Side-chain requirements of a minibinder against a tetratricopeptide repeat protein

A surface that mixes aromatic rings with charged and amide groups poses a chemical problem: a binder must cover the nonpolar area while compensating the polar groups from which it strips water. The target, a tetratricopeptide repeat-containing protein from Bacteroidota, presented such a surface along its helices. All structures and changes in binding described here were computed, not measured.

Target sequence: MKRFNQAWLLDPKNENAYWGYAAVYFSFNDINEASKQLDKGLLLNPNSSNILTDKATIYMVSYMNDHQINNLNKAIEVFNQSYKIDPSNQNTLFKLSASYFYKKDCSNAWKYYNECVKLGEQPITREYTEALKNQCKM

Starting minibinder, 66 residues: MLKEVKKAIKKNKKRLKKVKKELLKAVKEGASNVKEISDEVSDLIVAIGLLKFIKDDIEERAAAAQ

Computed backbone of the complex, before any changes:
């Protein structure tokens, strides 16, 4: 990580630099620094559905690690911000579905699942589809 | 279904370990595909967490039925 200040990574107009830093911090479970890097990306592009979805994903993964419901609720709040900006962002739709699945809210889990599959199967997996059918029977 | 979920966790963990190394290299070198690699890392972390949640729910249901 100590060589990340290469010239292209220091370009304040290069959104990819902040994604790279955030992803490295995230992969080492440094959630706070990952979030700070994504906030810098939001300064460049405040209405980025993709950056908002990535930030919400950090809260979602924090919930997966610490089981604190406040993290999951925060994730849903930020996913909803992304959804308002781009309701066709399949990554947002899938992760909203999964967040509600974690909450045992089958109605909303199916709602966002179905909206995602109308647009395309990615990023939904076979295992998730089977889990919805088995654990949230329609 | 439990067997397939456990297999998927193992497969995704192996892939994540490999892609993390690719991410570090890509960020260090300033590669143009950093975003694509970072998206895969994020996707794998989320997939593993979701699979673990599914696994735990299946095991809890099985234990309650005994």
């Amino acid at each position: 990580m100590k060589r990340f200040n290469q010239a292209w990574l220091l370009d304040p107009k290069n959104e990819n630099a902040y994604w790279g830093y955030a992803a490295v911090y995230f992969s080492f479970n440094d959630i706070n620094e990952a979030s700070k890097q994504l906030d810098k990306g939001l300064l460049l592009n405040p209405n980025s559905s993709n950056i908002l979805t990535d930030k919400a994903t950090i809260y979602m993964v924090s919930y997966m690690n610490d089981h604190q419901i406040n993290n999951l609720n925060k994730a849903i709040e930020v996913f909803n911000q992304s959804y308002k900006i781009d309701p066709s962002n399949q990554n947002t739709l899938f992760k909203l579905s999964a967040s509600y699945f974690y909450k045992k809210d089958c109605s909303n889990a199916w709602k966002y699942y179905n909206e995602c599959v109308k647009l395309g199967e990615q990023p939904i997996t076979r295992e998730y589809t089977e889990a919805l059918k088995n654990q949230c029977k329609m | 279904m439990l067997k397939e979920v456990k297999k998927a966790i193992k497969k995704n963990k192996k892939r994540l370990k490999k892609v993390k190394k690719e991410l570090l290299k890509a960020v260090k070198e300033g590669a143009s595909n950093v975003k694509e690699i970072s998206d895969e890392v994020s996707d794998l972390i989320v997939a593993i967490g979701l699979l673990k949640f599914i696994k735990d729910d299946i095991e809890e249901r099985a234990a309650a039925a005994q």

In the starting model, the binder's first helix reached from target E127 to the region of target F4 and V24. Its second helix ran from target W19 to target F101 and Y102. Each design was made from the best design so far, initially this one, and compared with it.

The swap V34Y, in the second helix, decreased predicted affinity. Valine had only grazed target N16 and G20, whereas tyrosine rested against both, reached W8 and hydrogen-bonded to the N16 backbone. Binder V27 lost target G20, but new hydrogen bonds formed elsewhere, so the contacts did not readily explain the decline.

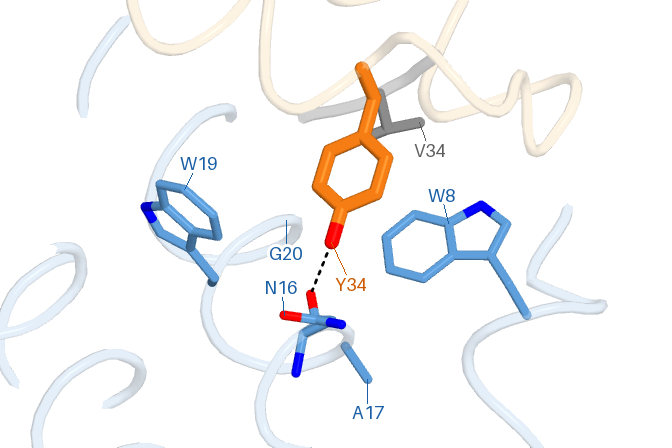
V34Y, with the old side chain gray, the new one orange, and target residues including W8, N16 and G20 blue. The close-ups each come from a single predicted structure, whose polar contacts are dashed; only those that persist from model to model count as bonds in the text.

For A31Y+L50W, the prediction was much poorer binding. Loop position 31 made no lasting contact with either side chain. In the second helix, leucine had nestled among target F94, A98, F101, Y102 and Y128, with a backbone hydrogen bond to Y102. Tryptophan kept only Y128 and lay against target T125 and E127, suggesting that it fitted the aromatic pocket poorly.

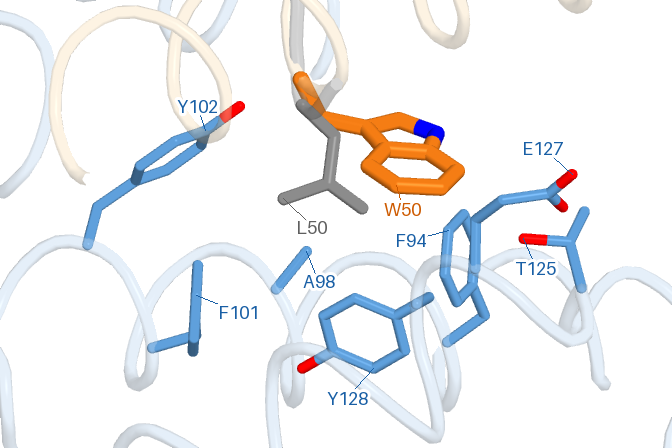
L50W with target F94, A98, F101, Y102, T125, E127 and Y128.

The computed affinity of G30W came out far behind the best design so far. This loop glycine had made no stable target contact, and the variant could not be placed reliably. The loop may have needed a backbone shape that glycine adopts more easily.

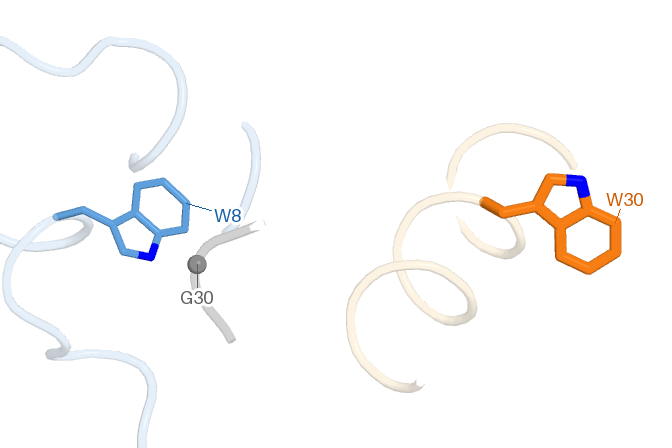
G30W, laid onto the earlier design's pose, near target W8.

Modelled binding after L24Y remained comparable, and the swap was not kept. This first-helix position exchanged target F4 and V24 for F28, perhaps trading one nonpolar contact area for another of similar value.

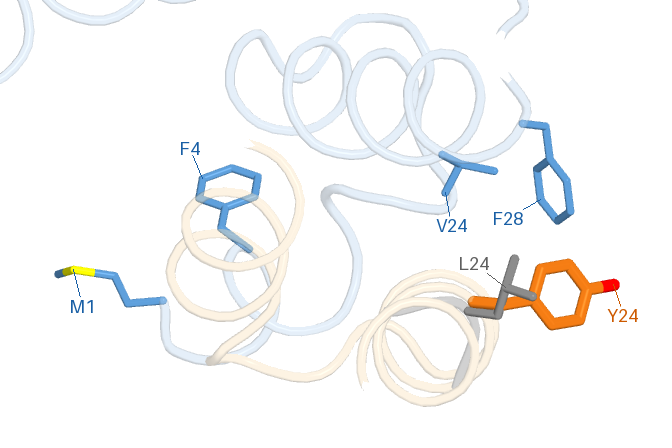
L24Y with target F4, V24 and F28.

With M1V+K28F, predicted binding was down. In the first helix, phenylalanine settled against target F4, which lysine had only brushed. However, the terminal valine lost methionine's contacts with target E130 and A131, and binder I54 left target F101. These losses may have outweighed the new aromatic pairing.

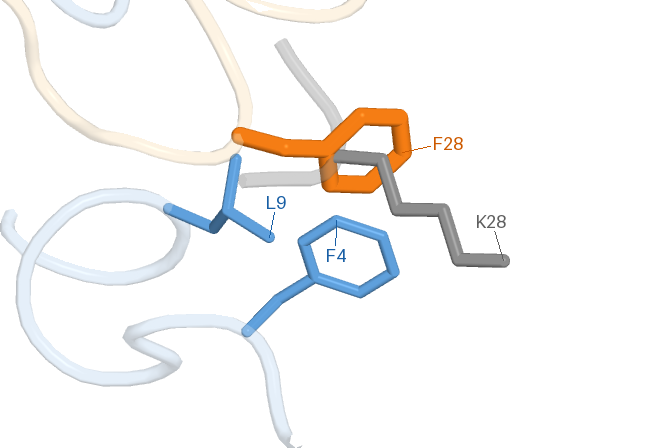
K28F with target F4 and L9.

The swap D43N increased predicted affinity, giving a new best design so far. Aspartate, in the second helix, had scarcely reached target N91 and K95. Asparagine hydrogen-bonded to N91 and lay against target P123, plausibly because an amide can donate hydrogen bonds and costs less to bury than a carboxylate. Binder D39 also gained a hydrogen bond to target N91, and binder V46 met target M64 and F94.

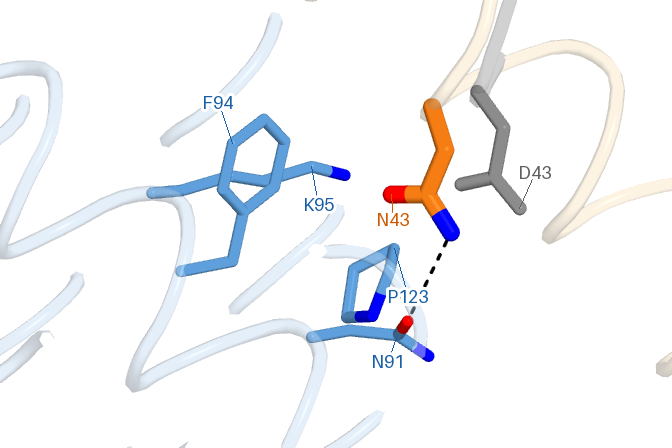
D43N with target N91, F94, K95 and P123.

The computed result of V27P+L50V was much poorer binding. Position 27 moved from target G20, Y21 and V24 to A7 and W8, and proline may have distorted the first helix. The shorter V50 touched target F101 but gave up F94 and A98. Either swap could have been responsible.

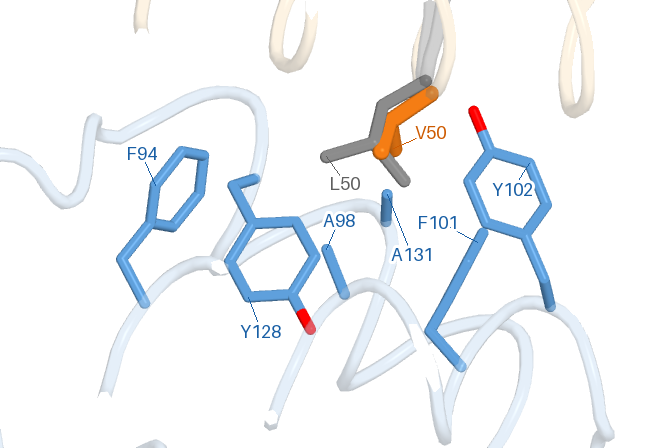
L50V with target F94, A98, F101, Y102 and Y128.

In predicted affinity, M1I+V46K+L50I+R61K fell far behind. Previously, binder M1 had touched target E130, L50 had occupied the pocket, and R61 had skimmed target Q135. The variant had no dependable placement. Putting lysine where binder V46 had met target M60, M64 and F94 was one plausible cost.

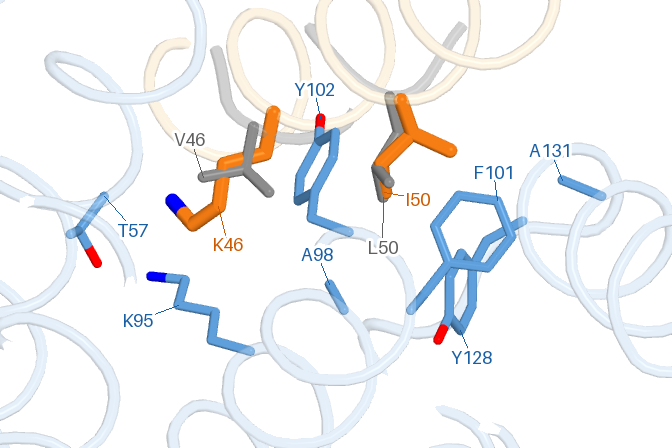
L50I and V46K with target residues including T57, K95, Y102 and Y128.

Modelled binding deteriorated after A8F+K20R+F53V+I54Y. Binder F8 still met target E127, R20 still hydrogen-bonded to the backbone of target S27, and V53 still touched target F101 and Y102. Position 54 kept target A131 but exchanged F101 for E130 and N134. Leaving that ring may have mattered, although no swap was isolated.

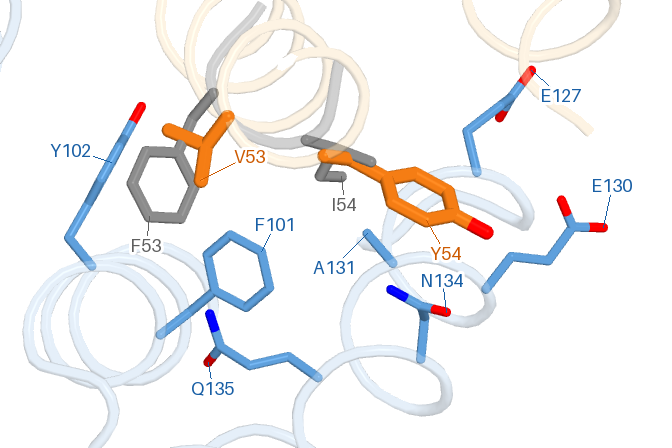
I54Y and F53V with target F101, Y102, E130, A131 and N134.

With M1L+F53I, predicted binding was sharply down. The terminal residue lost target E130. In the second helix, phenylalanine had spanned target F101 and Y102, while isoleucine reached only Y102, possibly leaving the aromatic patch too poorly covered.

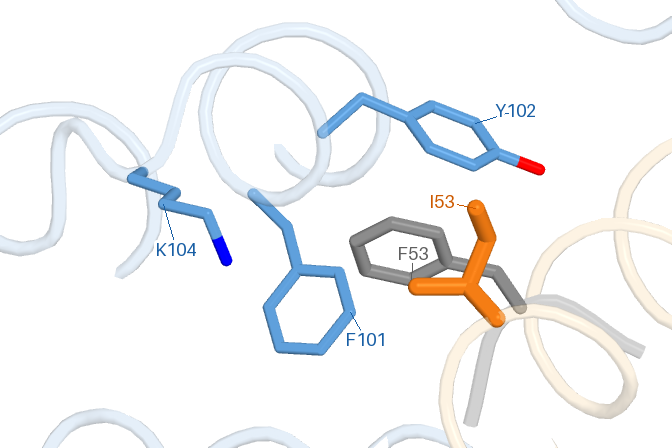
F53I with target F101, Y102 and K104.

The design S32N+L50E+F53M+I54L greatly decreased predicted affinity. Loop position 32 stayed clear of the target, and binder positions 53 and 54 both lost target F101. E50 retained all of leucine's partners, but thereby placed a carboxylate in a largely nonpolar pocket. The same contacts can carry a very different cost when a charge must shed its water.

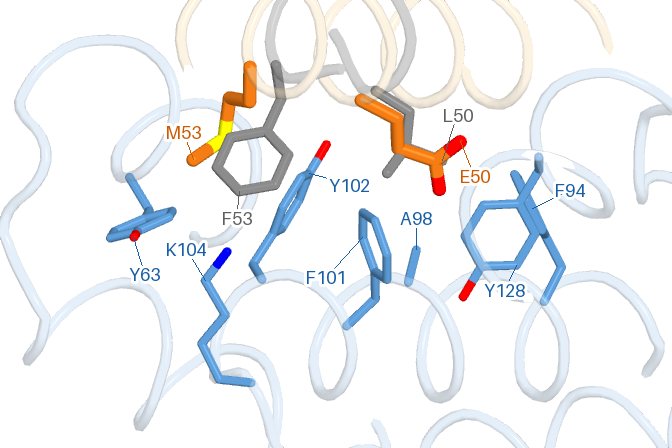
L50E and F53M with target F94, A98, F101, Y102 and Y128.

For V41A+L50H, the prediction was far poorer binding. Shortening second-helix V41 removed its contact with target S27. H50 kept target A98, Y102 and Y128 but lost F94 and the backbone hydrogen bond to Y102. A flat, polar ring was probably a weak substitute for leucine.

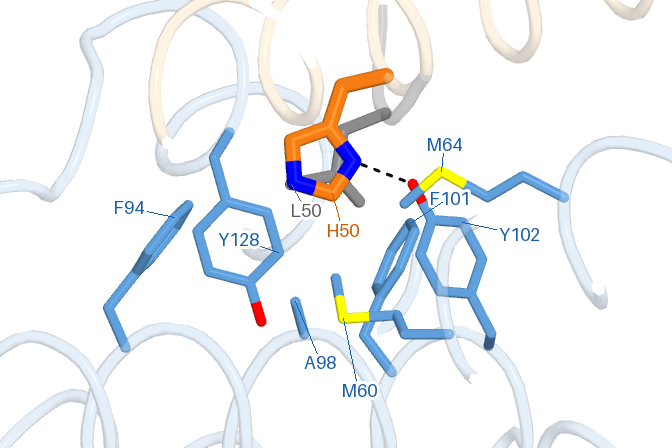
L50H with target F94, A98, Y102 and Y128.

The computed affinity of N43R came out behind the best design so far. Arginine preserved both the hydrogen bond to target N91 and the contact with P123, so the contacts offered no explanation. Since aspartate had also fared worse than asparagine, a compact, neutral group seemed to suit this position.

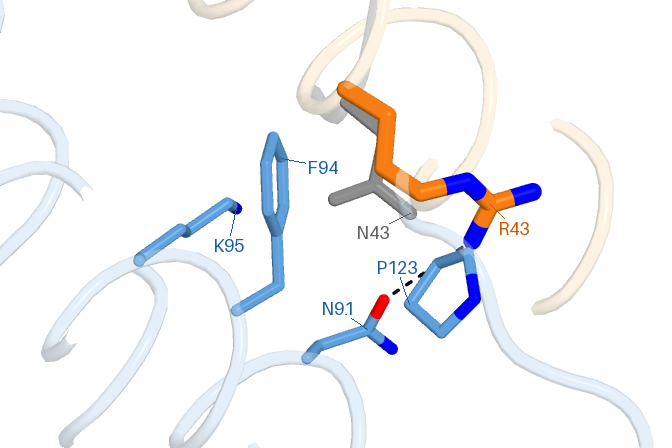
N43R with target N91, F94, K95 and P123.

Modelled binding deteriorated severely after L50R. Leucine had been seated among target F94, A98, Y102 and Y128, but the arginine variant gave no trustworthy arrangement. This swap isolated position 50, and suggested that the pocket could not accommodate a long, charged side chain.

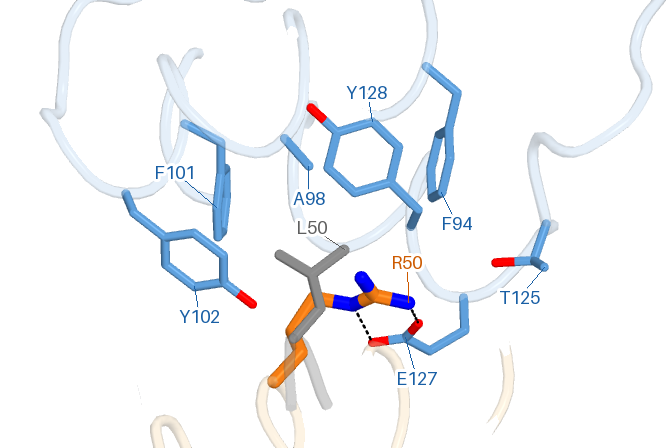
L50R with target F94, A98, F101, Y102 and Y128.

With S38I+F53H, predicted binding was up, and both swaps were carried forward. Serine, in the second helix, had hardly touched target W19, A23 and D54, whereas isoleucine lay against W19, G20 and A23. Histidine maintained phenylalanine's contacts with target F101 and Y102. Binder S42 gained a hydrogen bond to target D54, while binder L50 lost its backbone bond to Y102. The added nonpolar burial was a likely benefit, though the swaps were not tested separately.

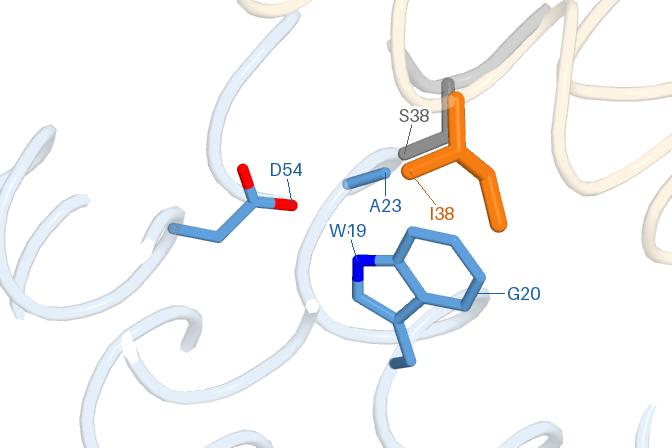
S38I with target W19, G20, A23 and D54.

The design V46D+H53M greatly lowered predicted affinity. Valine had contacted target M60, F94 and K95; aspartate kept only K95, forming a salt bridge. M53 retained target Y102 but exchanged F101 for M64. The ion pair apparently could not repay the combined loss of nonpolar contact.

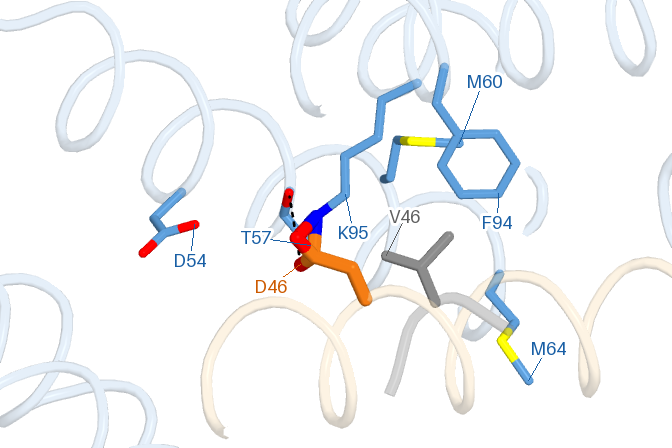
V46D with target D54, M60, F94 and K95.

For E4S+L24V+D39N+A47T, the prediction was improved binding, and all four swaps were kept. In the first helix, position 4 traded a salt bridge with target R126 for a hydrogen bond to E127, and position 24 moved from target V24 to F28. In the second, N39 lost aspartate's hydrogen bond to target N91 but stayed against it and reached W19. Binder T47 grazed target F94, P123 and T125, where alanine had made no lasting contact. Removing a negative charge near target D54 may have helped, but no single swap could be credited.

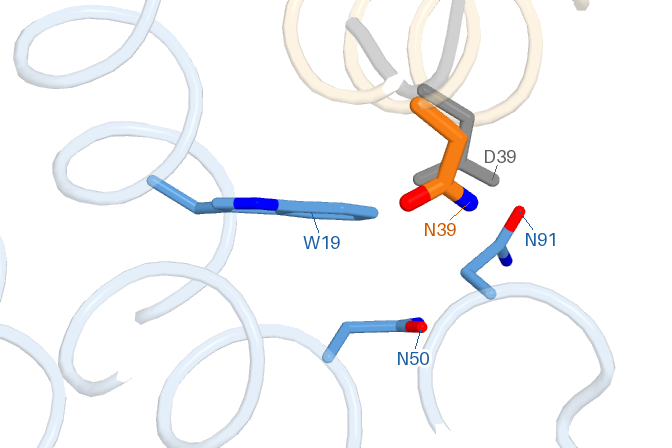
D39N with target W19, N50 and N91.

That design, E4S+L24V+S38I+D39N+D43N+A47T+F53H relative to the start, was the best overall. Its interface was modelled with confidence, and it was predicted to bind far better than the starting design.

Final sequence: MLKSVKKAIKKNKKRLKKVKKELVKAVKEGASNVKEIINEVSNLIVTIGLLKHIKDDIEERAAAAQ

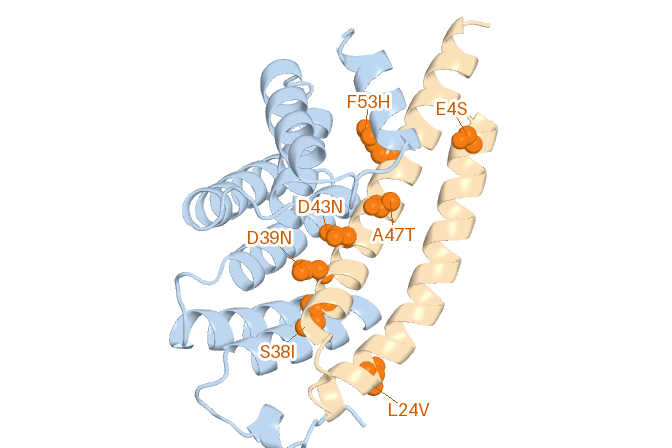
The final complex, with the target pale blue, the binder pale orange and side chains that differ from the start as orange spheres.

The predictions favored an interface carried mainly by the binder's second helix. Leucine was preferred at position 50, among target F94, A98, F101, Y102 and Y128; every design that replaced it fared far worse, although most carried other swaps. Around it, the favored designs had valine at 46 against target M60 and F94, a ring at 53 across target F101 and Y102, and isoleucine at 54. Toward the start of that helix they had a nonpolar side chain at 38 against target W19, serine at 42 bonded to target D54 and K95, and neutral amides at 39 and 43 beside target N91. Of the retained swaps, only D43N was shown to help the prediction alone.

The predictions argued against charge at binder positions 43, 46 and 50, against tryptophan in place of the loop glycine at 30, and, less directly, against replacing binder M1 or uncovering target F101. Large aromatic side chains introduced at the periphery brought no predicted gain, even when they added contacts.